A nanobody against a Larkinella TfoX/Sxy family protein

A loop phenylalanine was the only aromatic residue at the site bound on this target, a TfoX/Sxy family protein from Larkinella, or possibly one domain of it. Around it lay helices bearing aliphatic and charged side chains. The binder was a 126-residue nanobody, numbered sequentially along its chain rather than by an antibody scheme. All structures and binding outcomes here were computed, and none has been measured.

Target: MAYNEKLANRVREELASFPTLEEQTKRGGLSFRIDHKLVVHVKDDELMIRCEKEMTDELSGRPGARPYVMKGRQVMKGWLLIDPVGTSRQADLTDWLIITLAATARAKTTRKRAK

Starting nanobody: QVQLVESGGGLVQAGGSLRLSCAVSGRTFSEAQFGWFRQAPGKEREFVAGINLLGTLTYVADSAKGRFTISRDNAKNSVYLQMDSLKPEDTALYYCAASRRLRFIRPFDESNYNYWGQGTQVTVSS

Predicted complex (target, then binder):
């Protein structure tokens, strides 16, 4: 398993009340989805979460937070990686989960491509 | 700064319907759970209905179950209370309340809500 199970369990417990919660192992980590939208990805000891695009720079100033960078070094506005410093306190983890859920609720659904 | 503004109150005959609205200012709408509370003259404020952050869970007090429905609309940053089959006992000042909370645990507990509106009066006549 390429993800910290204790971190994943903490996320699972906080999200357990959402009736459409789904878990999938992907890319060596654990993805949490609500209404088929990715809200959290756990890989190694890190948390990947969604945020409002315009909040990316501000939120990246918090302890343990940085913008998600795609292969090729492109910054993905609207996504953050959170190190153990940023998740060690339960209150901080809960705060990141509120942020990603709120951002996910406002995110436009990507239309499936017709094939 | 979060502001909650209720509207839609008024005078209605028993058996009638009203829809209350709560307009929410600021960025926190999507991060909050909401509740409706009411206070009749000479009584303590009581819980009516609550809705979680995503709108996927609701809880309605026994006195309103089957008659009242809570909903939220992210596009309008608004929370609604649809009140059907109104009774004189429903006469009260109705408050919208909000809390930045992930878990929908004990939504009937007033201490879980940090932001409150000024209220809108509902009067149900016989």
């Amino acid at each position: 398993m390429a993800y910290n199970e204790k971190l994943a369990n903490r996320v699972r417990e906080e999200l357990a009340s959402f009736p459409t919660l789904e878990e999938q192992t992907k890319r060596g980590g654990l993805s949490f989805r609500i209404d088929h939208k990715l809200v959290v990805h756990v890989k190694d000891d890190e948390l990947m979460i969604r945020c409002e695009k315009e909040m990316t720079d501000e939120l990246s100033g918090r302890p343990g937070a940085r913008p998600y960078v795609m292969k090729g070094r492109q910054v993905m506005k609207g996504w953050l990686l959170i190190d153990p410093v940023g998740t060690s306190r339960q209150a901080d983890l809960t705060d990141w989960l509120i942020i990603t859920l709120a951002a996910t609720a406002r995110a436009k659904t990507t239309r499936k491509r017709a094939k | 700064q979060v502001q909650l503004v209720e509207s839609g109150g008024g005078l209605v005959q028993a058996g009638g319907s009203l829809r209350l609205s709560c307009a929410v200012s600021g960025r926190t709408f999507s991060e909050a759970q909401f509740g409706w509370f009411r206070q009749a003259p000479g009584k303590e404020r009581e819980f009516v209905a609550g809705i979680n952050l995503l709108g996927t869970l609701t809880y309605v007090a026994d006195s309103a179950k089957g008659r009242f429905t809570i909903s939220r609309d992210n596009a309008k940053n608004s929370v609604y209370l649809q009140m059907d089959s109104l009774k004189p006992e429903d006469t009260a000042l109705y408050y919208c309340a909000a809390s930045r909370r992930l878990r929908f645990i004990r939504p009937f507990d007033e201490s879980n809500y940090n932001y409150w509106g000024q209220g809108t009066q509902v009067t149900v006549s016989s």

In the starting model, L102 of the binder's CDR3 sat among target residues E14, L15, F18, T94, L97, I98 and L101. On either side, binder R100 formed a salt bridge with target D95 and touched I98, while binder R103 paired with E14 and hydrogen-bonded to the E13 backbone. In CDR2, L53 lay against target I98 and L101, and L54 against F18 and L101. In CDR1, R27, S30 and E31 met target M55, R106 and I98, respectively. Each trial below altered the binder, starting from the running best.

Trial 1 applied S30N, I105P and F108G to the starting design and was predicted to disfavor binding. Binder S30 had rested on target R106, whereas the asparagine only grazed R106 and A102. CDR3 positions 105 and 108 had no stable target contact before or after, yet binder L102 lost its packing on target E14 and F18. A change in loop shape may have been responsible. The starting design was kept.

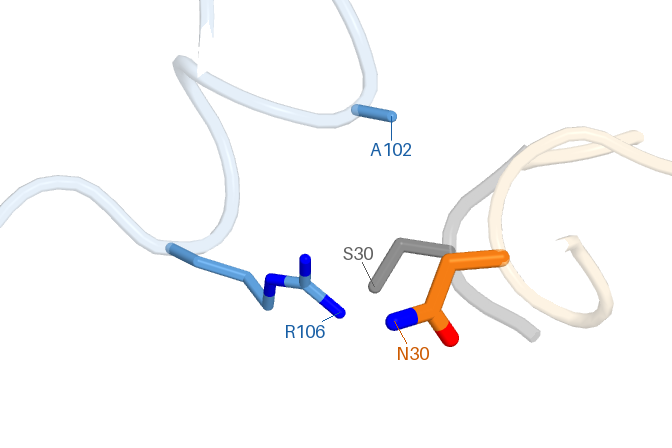
S30N near target A102 and R106, with the old side chain gray, the new one orange and target residues blue. The close-ups each come from a single predicted structure, whose polar contacts are dashed; only those that persist from model to model count as bonds in the text.

In trial 2, R27G, N52S and L53M appeared to impair predicted binding severely, and no reliable complex emerged. Glycine removed the side chain that had reached target M55, and serine shortened a CDR2 residue that brushed F18. Methionine kept position 53 hydrophobic, but its flexible chain may have fitted target I98 and L101 less well than leucine.

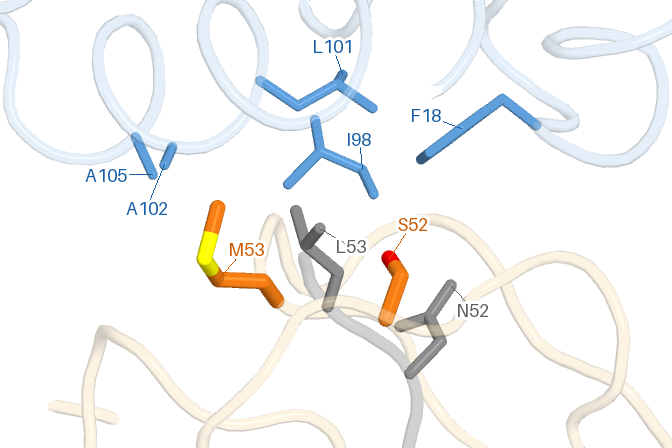
L53M and N52S with target F18, I98, L101, A102 and A105.

The trial 3 variant, with F29Y, S30T and T56H, was predicted to bind far less strongly than the running best and could not be placed with confidence. Binder F29 had made no lasting target contact, S30 had met target R106, and T56 had skimmed F18, P19 and D35. All three replacements added bulk, so crowding was plausible, either at the interface or within the binder's loops.

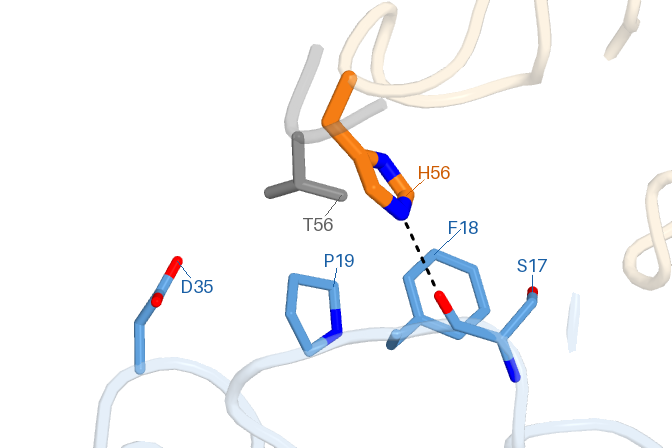
T56H with target S17, F18, P19 and D35.

For trial 4, Q33I, T56D and D109T gave a predicted gain in complex formation. Where binder T56 had only skimmed the target, D56 settled against P19, and nearby binder L54 added a contact with target A105. Binder positions 33 and 109 stayed clear of the target. CDR2 seemed better seated, although no single substitution could be credited. This variant became the running best.

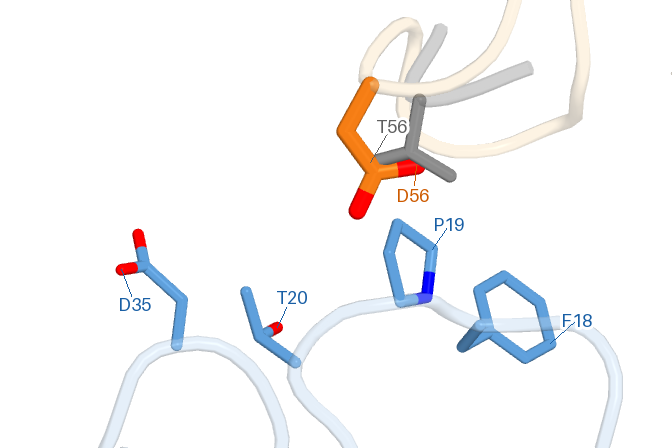
T56D with target F18, P19, T20 and D35.

With S30T, D56N and F104G in trial 5, the binder was expected to bind much less strongly, and its pose became uncertain. Binder S30, by now against target A102, gained a branch, while D56, against P19, lost its charge but kept its size. Binder F104 had only brushed target S17, but glycine there may have loosened CDR3 close to L102 and R103.

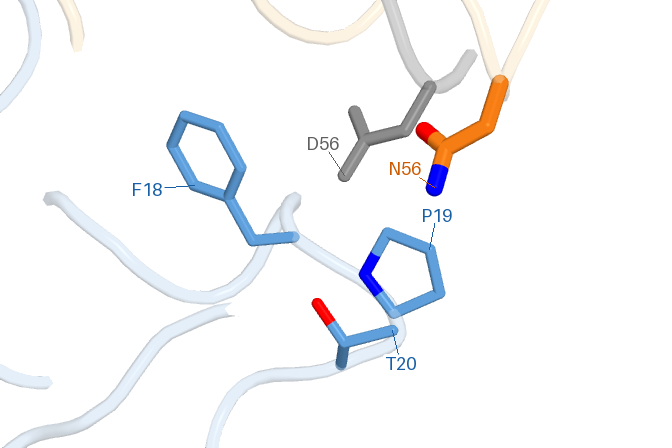
D56N with target F18, P19 and T20.

Per the model, R27P, E31P and R103M in trial 6 probably impaired recognition of the target greatly, leaving no dependable pose. The prolines replaced CDR1 residues that had touched target M55 and I98, and they would also restrict the backbone. Methionine retained much of the length of binder R103 but had no charge to pair with target E14.

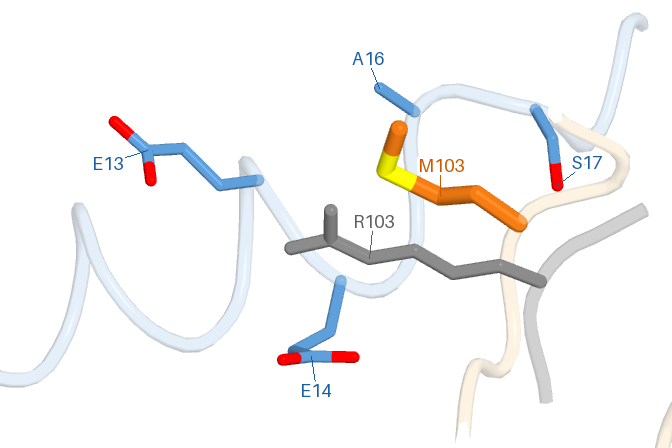
R103M with target E13, E14, A16 and S17.

Applied in trial 7, D56K, L57Q and R103V strongly disfavored predicted binding, and the model found no convincing complex. Lysine reversed the binder's charge beside target P19, and glutamine made a residue at the edge of target S17 polar. Valine at 103 had neither the reach nor the charge for the salt bridge to target E14.

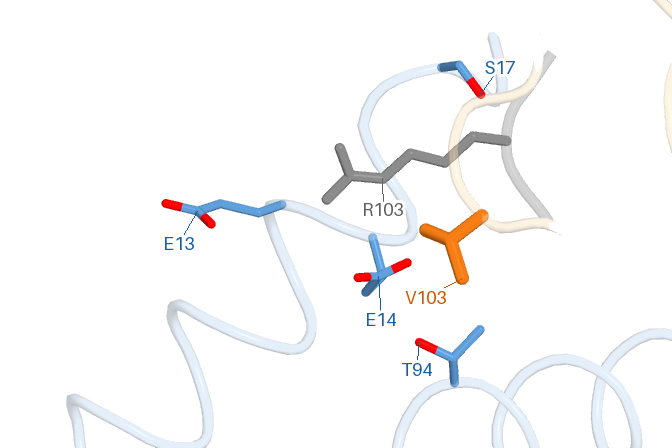
R103V, laid onto the earlier design's pose, with target E13, E14, S17 and T94.

In trial 8, L54W, D56M and L102Y appeared to damage modelled binding badly, with no settled pose. Binder L54 had fitted against target F18, L101 and A105, and L102 had filled the largely nonpolar hollow bordered by F18, L97, I98 and L101. Aromatic rings may have been too large for these spaces. Methionine also displaced the aspartate beside target P19.

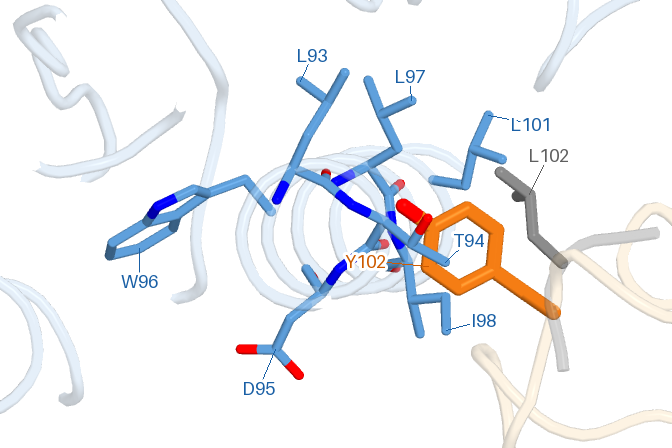
L102Y, laid onto the earlier design's pose, with target L93, T94, D95, W96, L97, I98 and L101.

The trial 9 variant, carrying L54V, R100I and L102H, was computed to bind far more weakly than the running best and lacked a trustworthy pose. Valine shortened the binder's reach toward target F18, L101 and A105, and isoleucine could not form the salt bridge with D95. Histidine brought a polar ring to the hollow, where burying it would probably be costly.

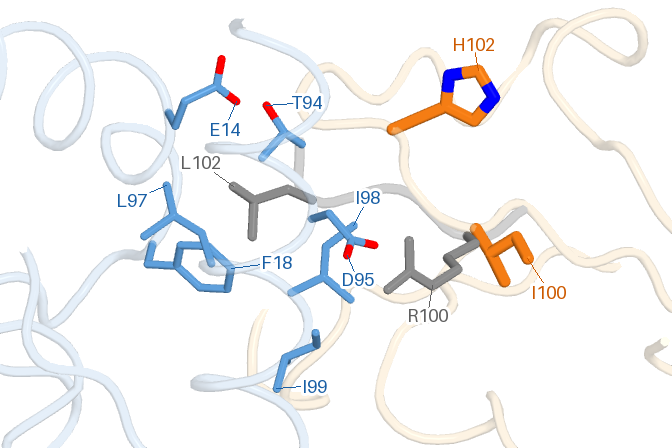
L102H and R100I, laid onto the earlier design's pose, with target E14, F18, T94, D95, L97, I98 and I99.

For trial 10, L54M, R101T and L102M meant a large predicted loss in complex formation, with no reliable placement. Binder R101 had only grazed target I98. The methionines preserved the hydrophobicity and approximate size of the leucines flanking target F18 and L101. This suggested that leucine's branched shape mattered too, though the threonine could have contributed.

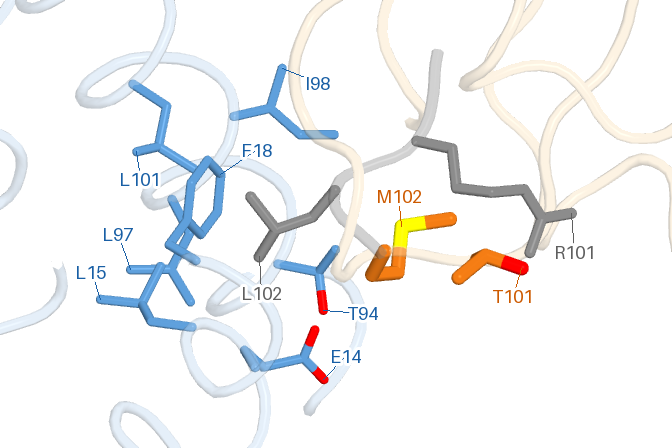
L102M and R101T with target E14, L15, F18, T94, L97, I98 and L101.

Given I33L, R103K and N112D in trial 11, the binder was expected to hold the target much less strongly, and its position was unresolved. Binder I33 and N112 had made no consistent target contact. Lysine kept the positive charge facing target E14, so the broader hydrogen-bonding head of arginine may have been what was missing. Indirect effects of the other substitutions were also possible.

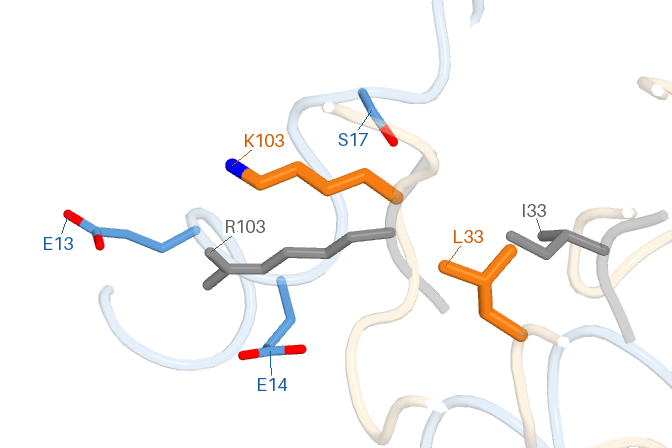
R103K and I33L with target E13, E14 and S17.

According to the model, S30I, E31M and R100Y in trial 12 probably weakened recognition sharply, and no credible complex formed. Binder S30 had lain on target A102, and both E31 and R100 on I98. The replacements were more hydrophobic, which might have suited that helix, but isoleucine was bulkier than serine and tyrosine gave up the charge pairing with target D95.

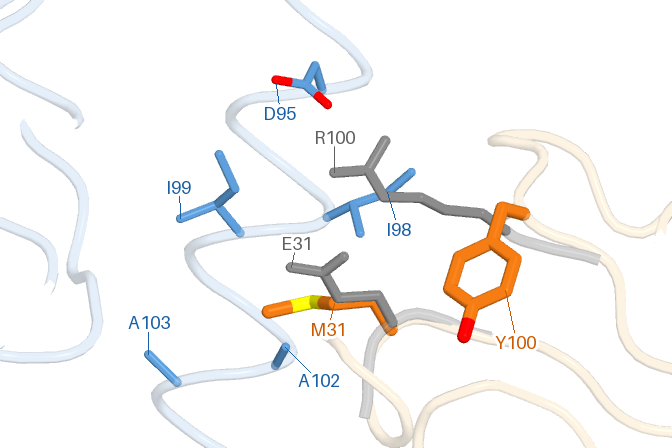
E31M and R100Y, laid onto the earlier design's pose, with target D95, I98, I99, A102 and A103.

Introduced in trial 13, F104L, P107E and F108G favored predicted binding. None of the new CDR3 residues touched the target steadily. The faint contact of binder position 104 with target S17 disappeared, and binder R103 lost its packing against E14. The contacts did not explain the gain, which may have come from the loop's conformation. This variant became the running best.

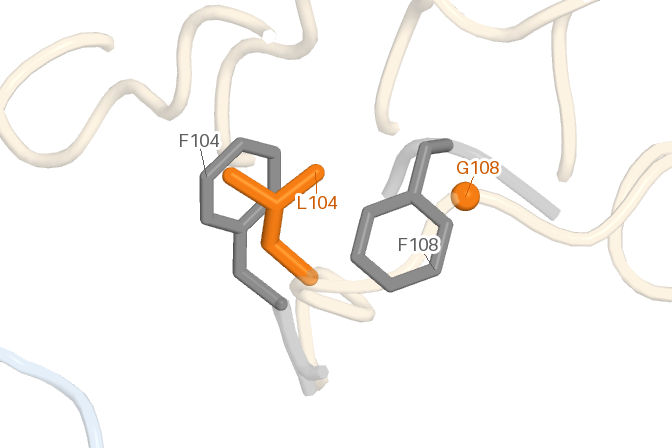
F104L and F108G, with no target residue close enough to be drawn.

In trial 14, S30P, D56W and L57Y appeared to cut predicted binding steeply, leaving the pose in doubt. Proline constrained CDR1 where the serine had met target A102. In CDR2, large aromatics replaced the aspartate on target P19 and the leucine skimming S17 and P19, and may have crowded that target loop.

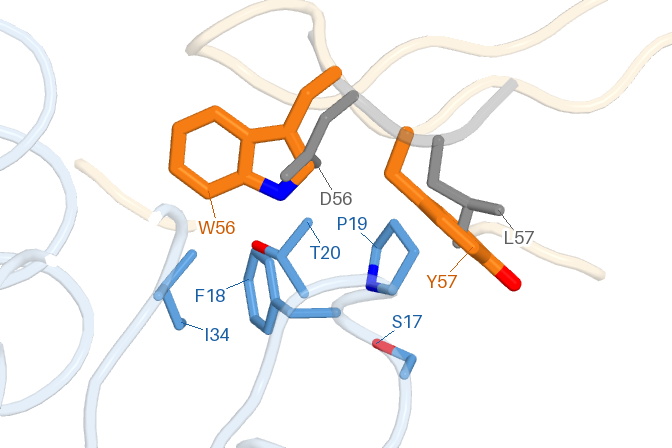
D56W and L57Y, laid onto the earlier design's pose, with target S17, F18, P19, T20 and I34.

The trial 15 variant, with S30N, A32Y and R106K, was predicted to bind more strongly than the running best, and replaced it. Binder N30 rested on target A102 as the serine had, and binder positions 32 and 106 stayed off the target, so no new contact accounted for the improvement. S30N and F108G had now each appeared in a gain. That left I105P as the likeliest cause of the loss in trial 1, although the surrounding sequences differed.

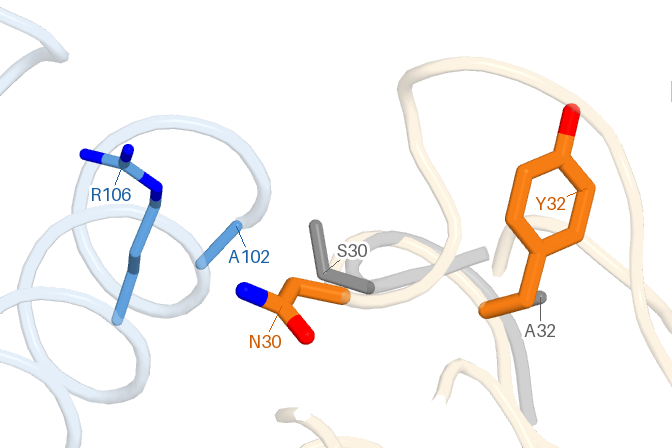
S30N and A32Y with target A102 and R106.

For trial 16, L53K, L57V and R100I brought a heavy predicted loss in complex formation and no secure pose. Lysine put a charge where binder L53 had lain on nonpolar target L101, and valine trimmed a marginal contact with S17 and P19. As in trial 9, isoleucine at 100 removed the partner of target D95.

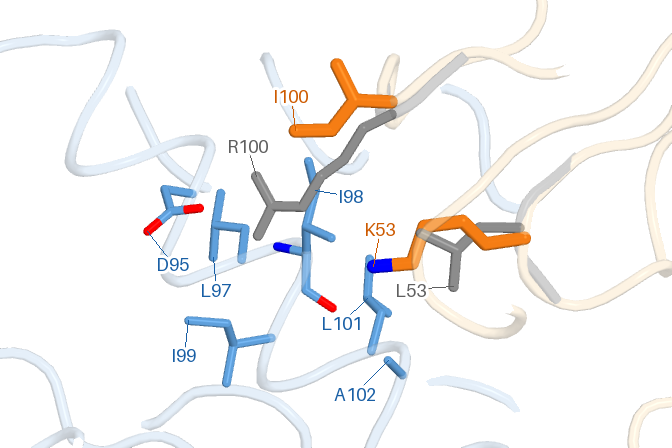
R100I and L53K, laid onto the earlier design's pose, with target D95, L97, I98, I99, L101 and A102.

With L53I, R100S and L102S in trial 17, the binder was expected to bind far less strongly, and it could not be positioned reliably. Isoleucine shifted the branch point of the side chain facing target L101. Serine at 100 was too short and uncharged to pair with target D95, and serine at 102 would have left the hollow mostly empty.

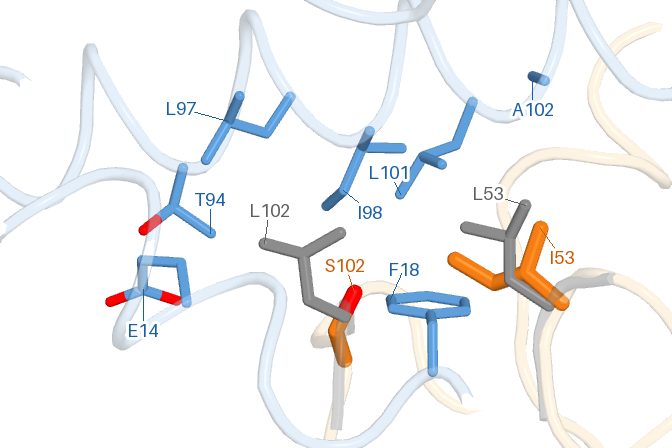
L102S and L53I, laid onto the earlier design's pose, with target E14, F18, T94, L97, I98, L101 and A102.

The best design overall came from trial 15 and carried S30N, A32Y, Q33I, T56D, F104L, R106K, P107E, F108G and D109T. Its predicted binding was far better than that of the starting design, and its interface was modelled with confidence.

Final nanobody: QVQLVESGGGLVQAGGSLRLSCAVSGRTFNEYIFGWFRQAPGKEREFVAGINLLGDLTYVADSAKGRFTISRDNAKNSVYLQMDSLKPEDTALYYCAASRRLRLIKEGTESNYNYWGQGTQVTVSS

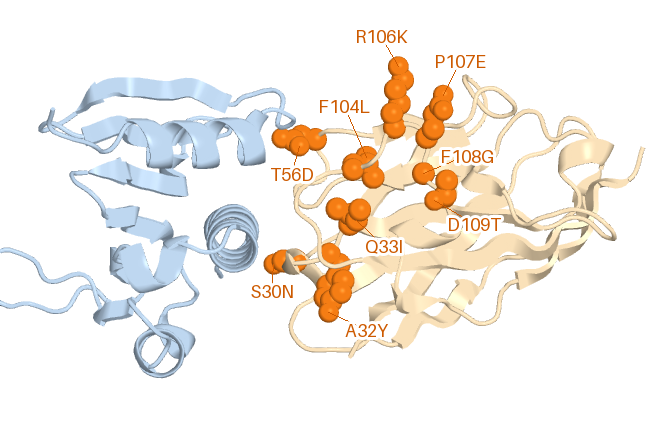
The whole final complex, with the target pale blue, the binder pale orange and side chains that differ from the start as orange spheres.

The predictions favored a leucine-rich center with polar edges. In the final model, binder L102 filled the hollow formed by target E14, F18, T94, L97, I98 and L101. Binder L54 covered target F18, I34, L101 and A105, and L53 lay on L101. Arginine was favored at binder position 100, for the salt bridge to target D95 and packing on I98. It was also favored at 103, where the remaining contact was a hydrogen bond to the target E13 backbone. At the rim, binder D56 sat on target P19, E31 on I98, and a small polar residue at 30, serine or asparagine, on A102.

Every variant that replaced one of those leucines, arginines, E31 or D56 fared far worse in the predictions, even with close analogues such as methionine for leucine or lysine for arginine. Substitutions always came in groups, so none was individually shown to be harmful. The predictions nonetheless favored keeping these residues, and avoiding aromatic or polar side chains on the hydrophobic patch and bulky ones beside target P19. The gains came with changes at the rim and at CDR1 and CDR3 positions with little or no target contact.